A nanobody against a 4'-phosphopantetheinyl transferase domain, step by step

The target is a 4'-phosphopantetheinyl transferase domain-containing protein from Eubacteriales. Enzymes of this family transfer the phosphopantetheine arm of coenzyme A onto carrier proteins.

Target sequence: MKVLLVTSSLSNRSSHTLLRQGAGVYLGKDPVTEPLAFGQWGKPYFPAFPQLHFSITHSGDTWMCAFGDAPLGLDYQVSRSCRKEALSRRFFHPLEQEYLKTHPDAFFPLWSAKESYIKYTGRGLSQGLPTFSLVDEKGAFPCFSGLHLSLLPAPLGHGLCLCTPQAVSQLAYFTLPGADGGKD

The binder is a nanobody of 123 residues, numbered sequentially along the chain.

Starting binder sequence: QVQLVESGGGLVQAGGSLRLSCAASGFTDSIYRMGWYRQAPGKEREFVAAIAVFPDKTYYADSVKGRFTISRDNAKNTVYLQMNSLKPEDTAVYYCAVRVVSSSGTRGSTTYWGQGTQVTVSS

Predicted starting complex, target first:
Amino acid sequence: MKVLLVTSSLSNRSSHTLLRQGAGVYLGKDPVTEPLAFGQWGKPYFPAFPQLHFSITHSGDTWMCAFGDAPLGLDYQVSRSCRKEALSRRFFHPLEQEYLKTHPDAFFPLWSAKESYIKYTGRGLSQGLPTFSLVDEKGAFPCFSGLHLSLLPAPLGHGLCLCTPQAVSQLAYFTLPGADGGKD
Amino acid sequence: QVQLVESGGGLVQAGGSLRLSCAASGFTDSIYRMGWYRQAPGKEREFVAAIAVFPDKTYYADSVKGRFTISRDNAKNTVYLQMNSLKPEDTAVYYCAVRVVSSSGTRGSTTYWGQGTQVTVSS
């Protein structure tokens, strides 16, 4: 499937304002003005465009949204100081915990991959995070049956992951301008 | 210096074909839509065809569906209109249109227009 990754800075703008602009770019139209609706677990969608799928992620002032013609999930995890062992025991499968012992830089990549899958489902699997593994018994990562997990370029120790039901055939990037060219 | 240069217009007999080209240059903002509009004498400018730069979604006016094909060359920033089975009613000045996202904050898009190329279809 083709995926458009739209990026911008929030700069005191709403996430939905940027979403409507990015949807317009993907469709080759003006910003979308039709109403949003929300799934049972809060995933936004446009009822007027049932084939338009997207997933929003942001951290601090950085905003990103992936667009495609099939369901997808996107998650961005900024590398930060945290209690990684405690978080791993709470949120990661035993195979993933073992993998991290020899791959310490994979902590946020792994987290972003798990979150991208949850966002793809739109069903809120938060209670089930430890119940599935993105690491197989041979130590391969990312590994998940029937889905494609793409670890996108990010700074060392950060995670940016895209979950799709089909292989990504083309990935394109589009930058929406900042509010004041990124100044003041 | 934004430029849109149309070419490929001319005189053709009904049932014939023409291929229009529009080369875009000098754009600093990202182009996300390219298209064609036309204007016959005494009529308003009307939509003909458009393409979203990614993922190559195409749109056609009903009057040209099945006869006209829009395409583009990403490497050359060029859009094409292949016009087949031409009719006298297709006689018009054809304008290239290119849409960019404005660099001024949350504002919408800006459309740039070519100078136009004449297409004349004789019966």
């Amino acid at each position: 499937m083709k995926v458009l990754l739209v990026t911008s800075s929030l700069s005191n703008r709403s996430s939905h304002t940027l979403l409507r602009q990015g949807a317009g770019v993907y469709l080759g139209k003006d910003p979308v003005t039709e109403p949003l609706a929300f799934g049972q677990w809060g995933k936004p969608y446009f009822p007027a465009f049932p084939q338009l799928h997207f997933s929003i992620t942001h951290s601090g002032d950085t905003w990103m949204c992936a667009f495609g013609d099939a369901p997808l999930g996107l998650d961005y995890q900024v590398s930060r100081s945290c209690r990684k062992e405690a978080l791993s025991r709470r949120f990661f499968h035993p195979l993933e915990q073992e993998y991290l012992k020899t791959h310490p830089d994979a902590f946020f990549p792994l987290w972003s991959a798990k979150e991208s899958y949850i966002k793809y489902t739109g069903r809120g699997l938060s209670q089930g995070l430890p119940t599935f593994s993105l690491v197989d018994e041979k130590g391969a990562f990312p590994c998940f049956s029937g889905l494609h997990l793409s670890l996108l370029p990010a700074p060392l120790g950060h995670g940016l992951c895209l979950c799709t039901p089909q292989a990504v055939s083309q990935l394109a990037y589009f930058t929406l301008p900042g509010a004041d060219g990124g100044k003041d | 210096q934004v430029q849109l240069v149309e070419s490929g217009g001319g005189l053709v007999q009904a049932g014939g074909s023409l291929r229009l080209s529009c080369a875009a240059s000098g754009f600093t903002d990202s182009i996300y839509r390219m298209g064609w509009y036309r204007q016959a004498p005494g009529k308003e400018r009307e939509f003909v065809a458009a393409i979203a730069v990614f993922p190559d979604k195409t749109y056609y006016a009903d009057s040209v569906k099945g006869r006209f094909t829009i395409s583009r060359d990403n490497a050359k920033n060029t859009v094409y209109l292949q016009m087949n089975s031409l009719k006298p009613e297709d006689t018009a000045v054809y304008y290239c249109a290119v849409r960019v996202v404005s660099s001024s904050g949350t504002r919408g898009s800006t459309t740039y227009w070519g100078q136009g190329t004449q297409v004349t279809v004789s019966s």

The site combines strand residues K2 to L4 and Q170 to T175, the helix residues G24 to L27, and nearby loops that include G28 to D30, D69 and L176 to A179. It offers greasy and aromatic side chains, a few charges (K2, D30, D69) and some accessible backbone. All structures and binding outcomes described here were computed by a prediction model, not measured. Each step was compared with the parent, meaning the best design so far.

Step 1. The Y32F, V53W, K57Y variant showed better predicted binding and became the parent. In CDR1, Y32 had touched target V25, G28 and F174 and hydrogen-bonded to the backbone of K29; F32 lost that bond but kept the contacts. In CDR2, V53 had touched nothing steadily, whereas W53 reached A172 and F174. K57 had a salt bridge with D69, which Y57 replaced with a hydrogen bond while still covering Y26 and L27. The added aromatic surface probably suited this greasy patch, though the three changes came together.

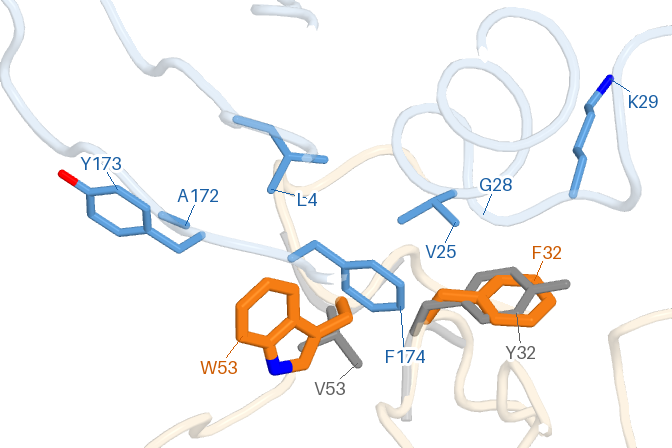
Close-up of Y32F and V53W, old side chains gray and new ones orange, with target residues L4, V25, G28, K29, A172, Y173 and F174 in blue. Only one of the repeated predictions is pictured each time, with dashes for its possible hydrogen bonds; the text goes by what most predictions agree on, which may be fewer bonds.

Step 2. So here's the deal with the F54A, Y59F, V101Y, G105M variant: it was predicted to bind the target far worse, and the parent stayed. F54 in CDR2 had covered K2, V3, L4, Q170 and A172, and the Y59 side chain had hydrogen-bonded to the backbone of L27. V101 in CDR3 had sat against F174, L176 and P177, while G105 had no steady contact. The model no longer placed the binder reliably. F54A removes a large ring and Y59F a hydroxyl, so either may have contributed.

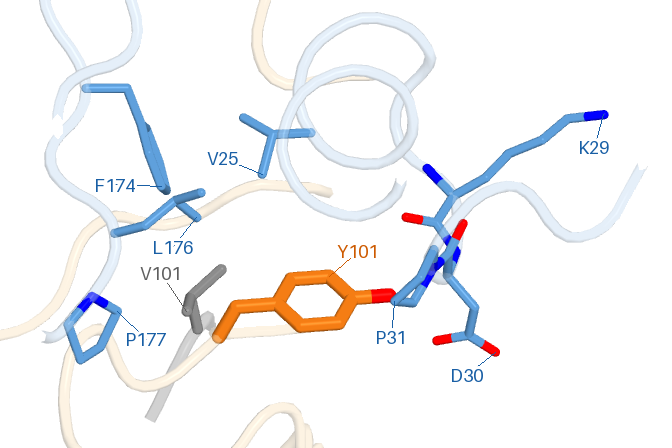
Close-up of V101Y, the variant laid onto the earlier design's pose, with target residues V25, K29, D30, P31, F174, L176 and P177.

Step 3. Upon S30N, R33M, F54I and S109A, the complex with the target was predicted to form far less readily, so the parent was kept. S30 had rested on F174, R33 in CDR1 had hydrogen-bonded to the backbone of G28, F54 had filled its greasy pocket, and S109 had made only faint contact with D30. No dependable pose came back. One likely factor is that methionine cannot replace arginine's hydrogen bond, but F54I changed a key contact too.

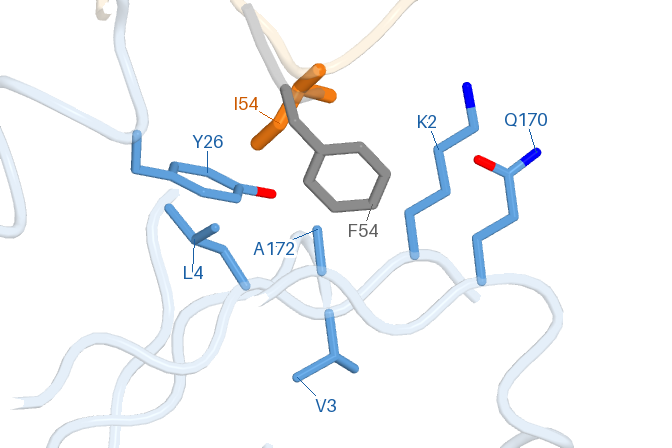
Close-up of F54I, the variant laid onto the earlier design's pose, with target residues K2, V3, L4, Y26, Q170 and A172.

Step 4. Following S102G, G105S and T110S, this binder was predicted to bind the target far less tightly, and the parent did not change. All three positions are in CDR3. S102 had only grazed P177, and G105 and T110 had no steady contact at all. The modelled complex became unreliable, and the lost contacts are too slight to explain so large a drop.

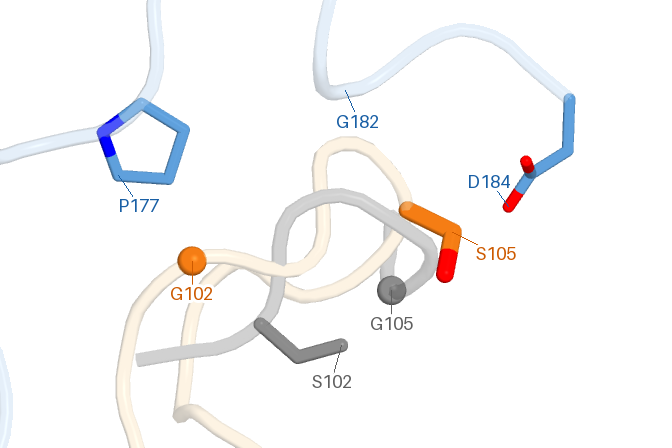
Close-up of G105S and S102G, the variant laid onto the earlier design's pose, with target residues P177, G182 and D184.

Step 5. The A52R, G105D variant of the binder lost a great deal of predicted affinity, leaving the parent in place. A52 is a small CDR2 residue that lay lightly against Y26, L27 and G28; G105 had no steady partner. The pose could not be trusted afterwards. Arginine may simply be too bulky where alanine sat so close to the target, although G105D was not tested separately.

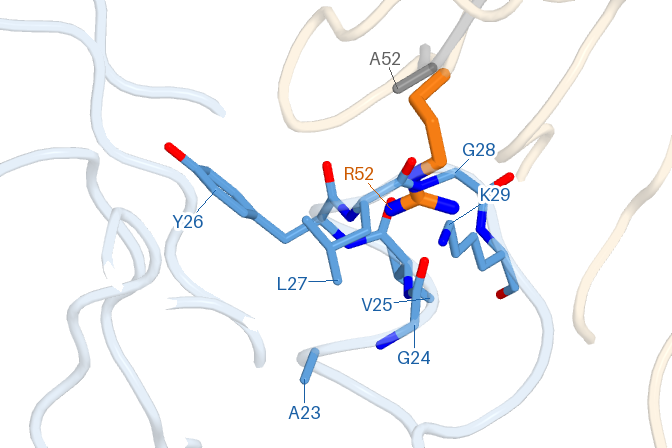
Close-up of A52R, the variant laid onto the earlier design's pose, with target residues A23, G24, V25, Y26, L27, G28 and K29.

Step 6. The F32Y, A52G, W53V, P55S variant showed poorer predicted binding, and the parent was retained. Y32 kept V25 and G28 but lost K29 and F174, and V53 lost both A172 and F174. G52 still made only light contact. P55 had touched K2 and Y26; S55 kept Y26, adding a hydrogen bond to its backbone, but left K2. The binder shifted, and F54 moved off K2, V3 and Q170 towards V25, Y26 and F174. Losing tryptophan's broad surface may have loosened the fit.

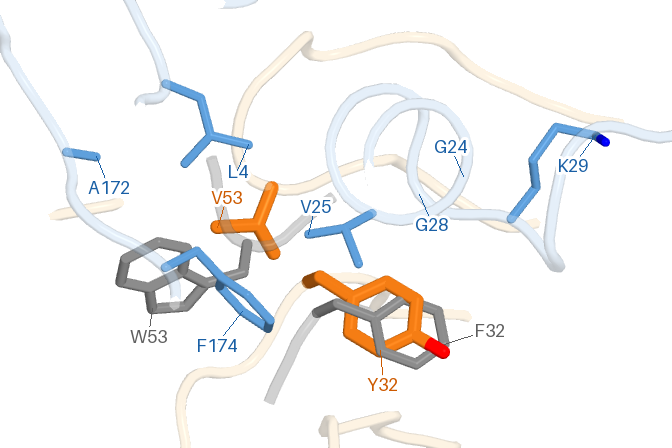
Close-up of F32Y and W53V, with target residues L4, G24, V25, G28, K29, A172 and F174.

Step 7. So here's the deal with the D29G, W53V, Y57A variant: the prediction had it binding the target far worse, and the parent stood. D29 had no steady contact, W53 had covered A172 and F174, and Y57 had lain on Y26 and L27 with a hydrogen bond to D69. The model could not settle the complex. Two aromatic side chains shrank at once, a plausible reason for the loss, but their shares cannot be separated.

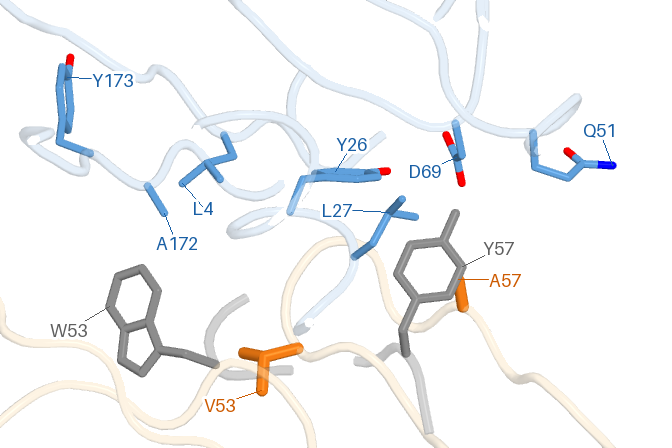
Close-up of Y57A and W53V, with target residues L4, Y26, L27, Q51, D69, A172 and Y173.

Step 8. Upon S30R, P55G, S102G and G105S, the complex with the target was predicted to form more readily, and this design became the parent. R30 only skimmed F174, and G102 still brushed P177. G55 gave up P55's contacts with K2 and Y26 for a backbone-to-backbone hydrogen bond with Y26. S105 came lightly near R13, P177, G178 and A179. F54 gained V25 and F174, while W53 lost A172 and F174 and F32 lost F174. With gains and losses this mixed, the contacts do not clearly explain the improvement.

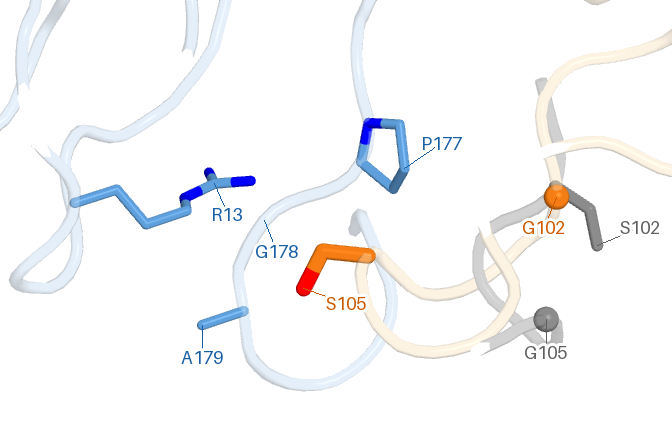
Close-up of G105S and S102G, the old binder laid onto the new pose, with target residues R13, P177, G178 and A179.

Step 9. Following F32N, Y59S and R99E, this binder was predicted to bind the target far less tightly, and the parent was unchanged. F32 had covered V25 and G28, the Y59 side chain had bonded to the backbone of L27, and R99 in CDR3 had formed a salt bridge with D30. No firm pose remained. R99E sets a negative charge against the negative D30, which probably hurt, alongside the other two changes.

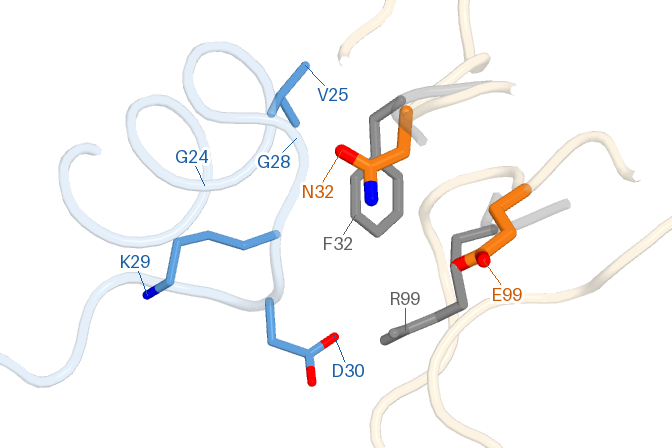
Close-up of F32N and R99E, with target residues G24, V25, G28, K29 and D30.

Step 10. The D29S, A52S variant of the binder gained predicted affinity and became the parent. Neither new serine made a strong contact: S29 had none that was steady, and S52 lightly touched Y26, L27 and G28. The gain appeared next door, where R30 now hydrogen-bonded to the backbone of Y173 and covered F174, which F32 also regained. F54 left V25 and F174, and G55 lost its bond with Y26. Removing the acidic D29 may have freed the neighbouring arginine to face the target.

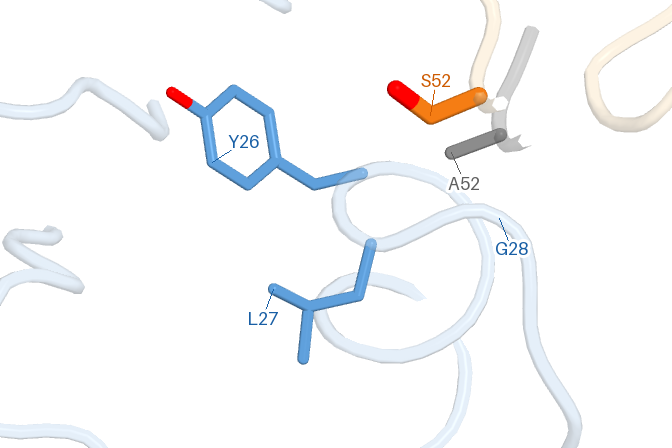
Close-up of A52S, with target residues Y26, L27 and G28.

Step 11. The F54L, G102S variant showed far poorer predicted binding, so the parent was kept. F54 had covered K2, V3, L4, Y26, Q170 and A172; L54 held only Y26. S102 brushed P177 just as G102 had. W53 also lost F174, while Y59 gained K29 and V101 gained F174 and P177. Leucine is greasy but smaller than phenylalanine and lacks its flat ring, which probably left the pocket underfilled.

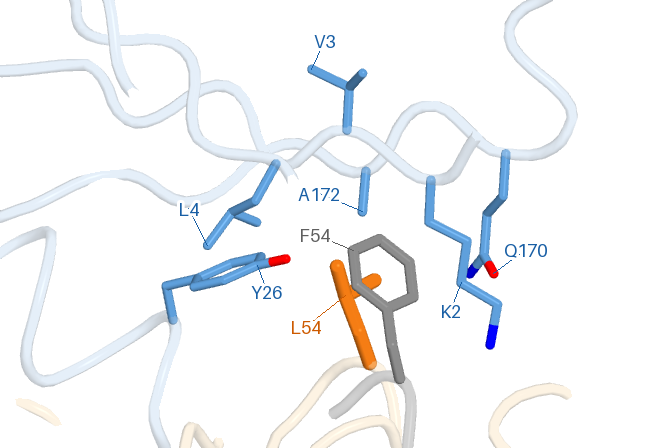
Close-up of F54L, with target residues K2, V3, L4, Y26, Q170 and A172.

Step 12. So here's the deal with the R30S, F32N, Y57R, S105D variant: it was predicted to bind the target far worse, and the parent remained. R30 had held the backbone of Y173 and covered F174, F32 had covered V25, G28 and F174, Y57 had bonded to D69, and the S105 side chain had bonded to the backbone of A179. The resulting pose was unreliable. Polar asparagine is a poor match for F32's greasy surroundings, but four contacting residues changed together.

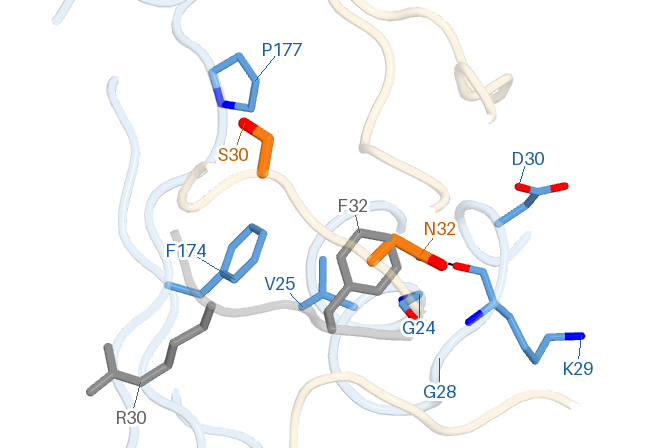
Close-up of F32N and R30S, with target residues G24, V25, G28, K29, D30, F174 and P177.

Step 13. Upon R30S, F32N, S52G and S104G, the complex with the target was predicted to form far less readily, and the parent held. S30 kept F174 but lost the bond to Y173's backbone. N32 gained a hydrogen bond to K29's backbone and kept V25, but lost G28 and F174. G52 still touched L27 and G28 lightly, and G104 lost faint contacts with P177 and G182. The binder shifted, with Y59 gaining K29 and V101 losing L176. The new polar bond apparently did not make up for the lost contacts.

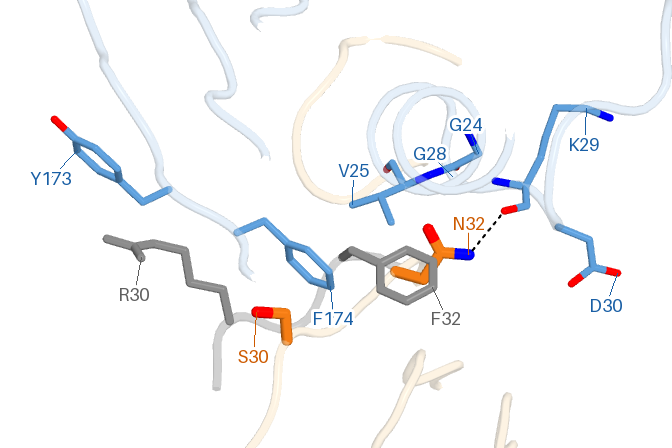
Close-up of F32N and R30S, with target residues G24, V25, G28, K29, D30, Y173 and F174.

Step 14. Following R30G, Y57W and Y59F, this binder was predicted to bind the target far less tightly, and the parent stayed. R30 had its bond to Y173's backbone, Y57 covered Y26, L27 and D69 and bonded to D69, and Y59 bonded to the backbone of L27. The model gave no trustworthy placement. Phenylalanine lacks the hydroxyl needed for Y59's bond, a likely part of the loss.

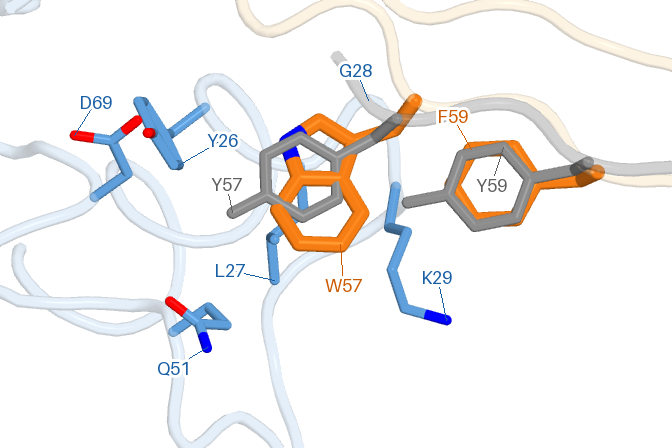
Close-up of Y57W and Y59F, with target residues Y26, L27, G28, K29, Q51 and D69.

Step 15. The R33Y, Y57H, S103H variant of the binder lost a great deal of predicted affinity and was not carried forward. R33 had bonded to the backbone of G28, Y57 had covered Y26 and L27 and bonded to D69, and S103 had lightly touched P177, G181, G182 and D184. The pose became uncertain. Histidine is smaller than tyrosine and may cover Y26 and L27 less well, though the other changes could matter as much.

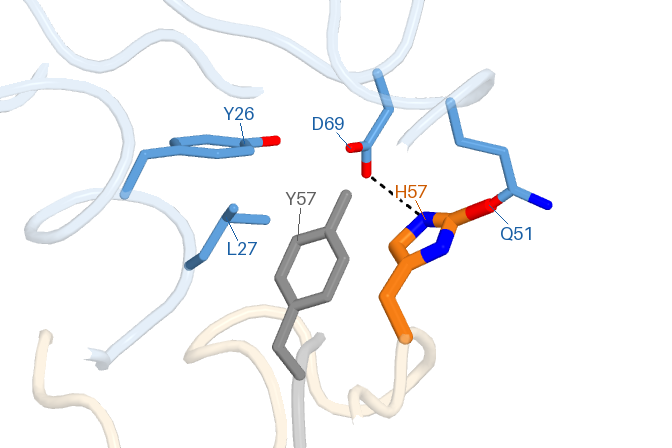
Close-up of Y57H, with target residues Y26, L27, Q51 and D69.

The overall best is therefore the design from step 10, predicted to bind far better than the starting nanobody. It carries D29S, S30R, Y32F, A52S, V53W, P55G, K57Y, S102G and G105S.

Final binder sequence: QVQLVESGGGLVQAGGSLRLSCAASGFTSRIFRMGWYRQAPGKEREFVAAISWFGDYTYYADSVKGRFTISRDNAKNTVYLQMNSLKPEDTAVYYCAVRVVGSSSTRGSTTYWGQGTQVTVSS

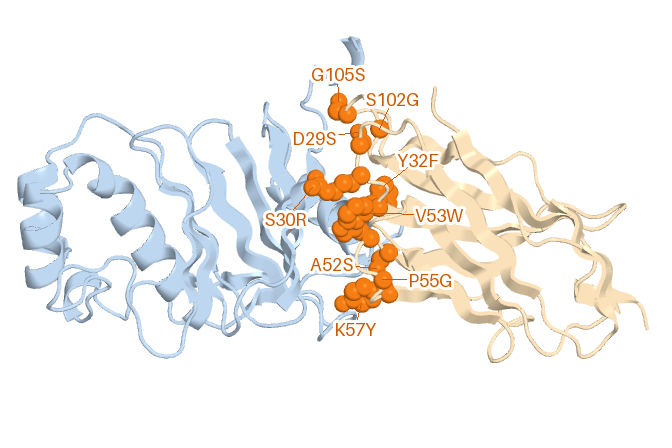
The whole final complex, target pale blue and binder pale orange, with the side chains that differ from the start as orange spheres.

What this target wants from a binder, as far as the predictions go, is an aromatic CDR2 flanked by well-placed arginines. They favor phenylalanine at 54, in the pocket lined by K2, V3, L4, Y26, Q170 and A172; alanine, isoleucine and leucine all appeared in far weaker variants, and leucine came closest to a clean test. They also favor tryptophan at 53, phenylalanine at 32, and tyrosine at 57 and 59, where the hydroxyls meet D69 and the backbone of L27. Arginine suits 33 and 99, facing G28's backbone and D30, and 30 once residue 29 is serine. Position 52 seems to want a small side chain, and serine at 105 fits the final design, though it also occurred in the weaker variant of step 4. The predictions advise against asparagine at 32, acid at 99 facing D30, and bulk at 52. Most of these changes were tested in groups, so each lesson is a lead to test alone, not a settled rule.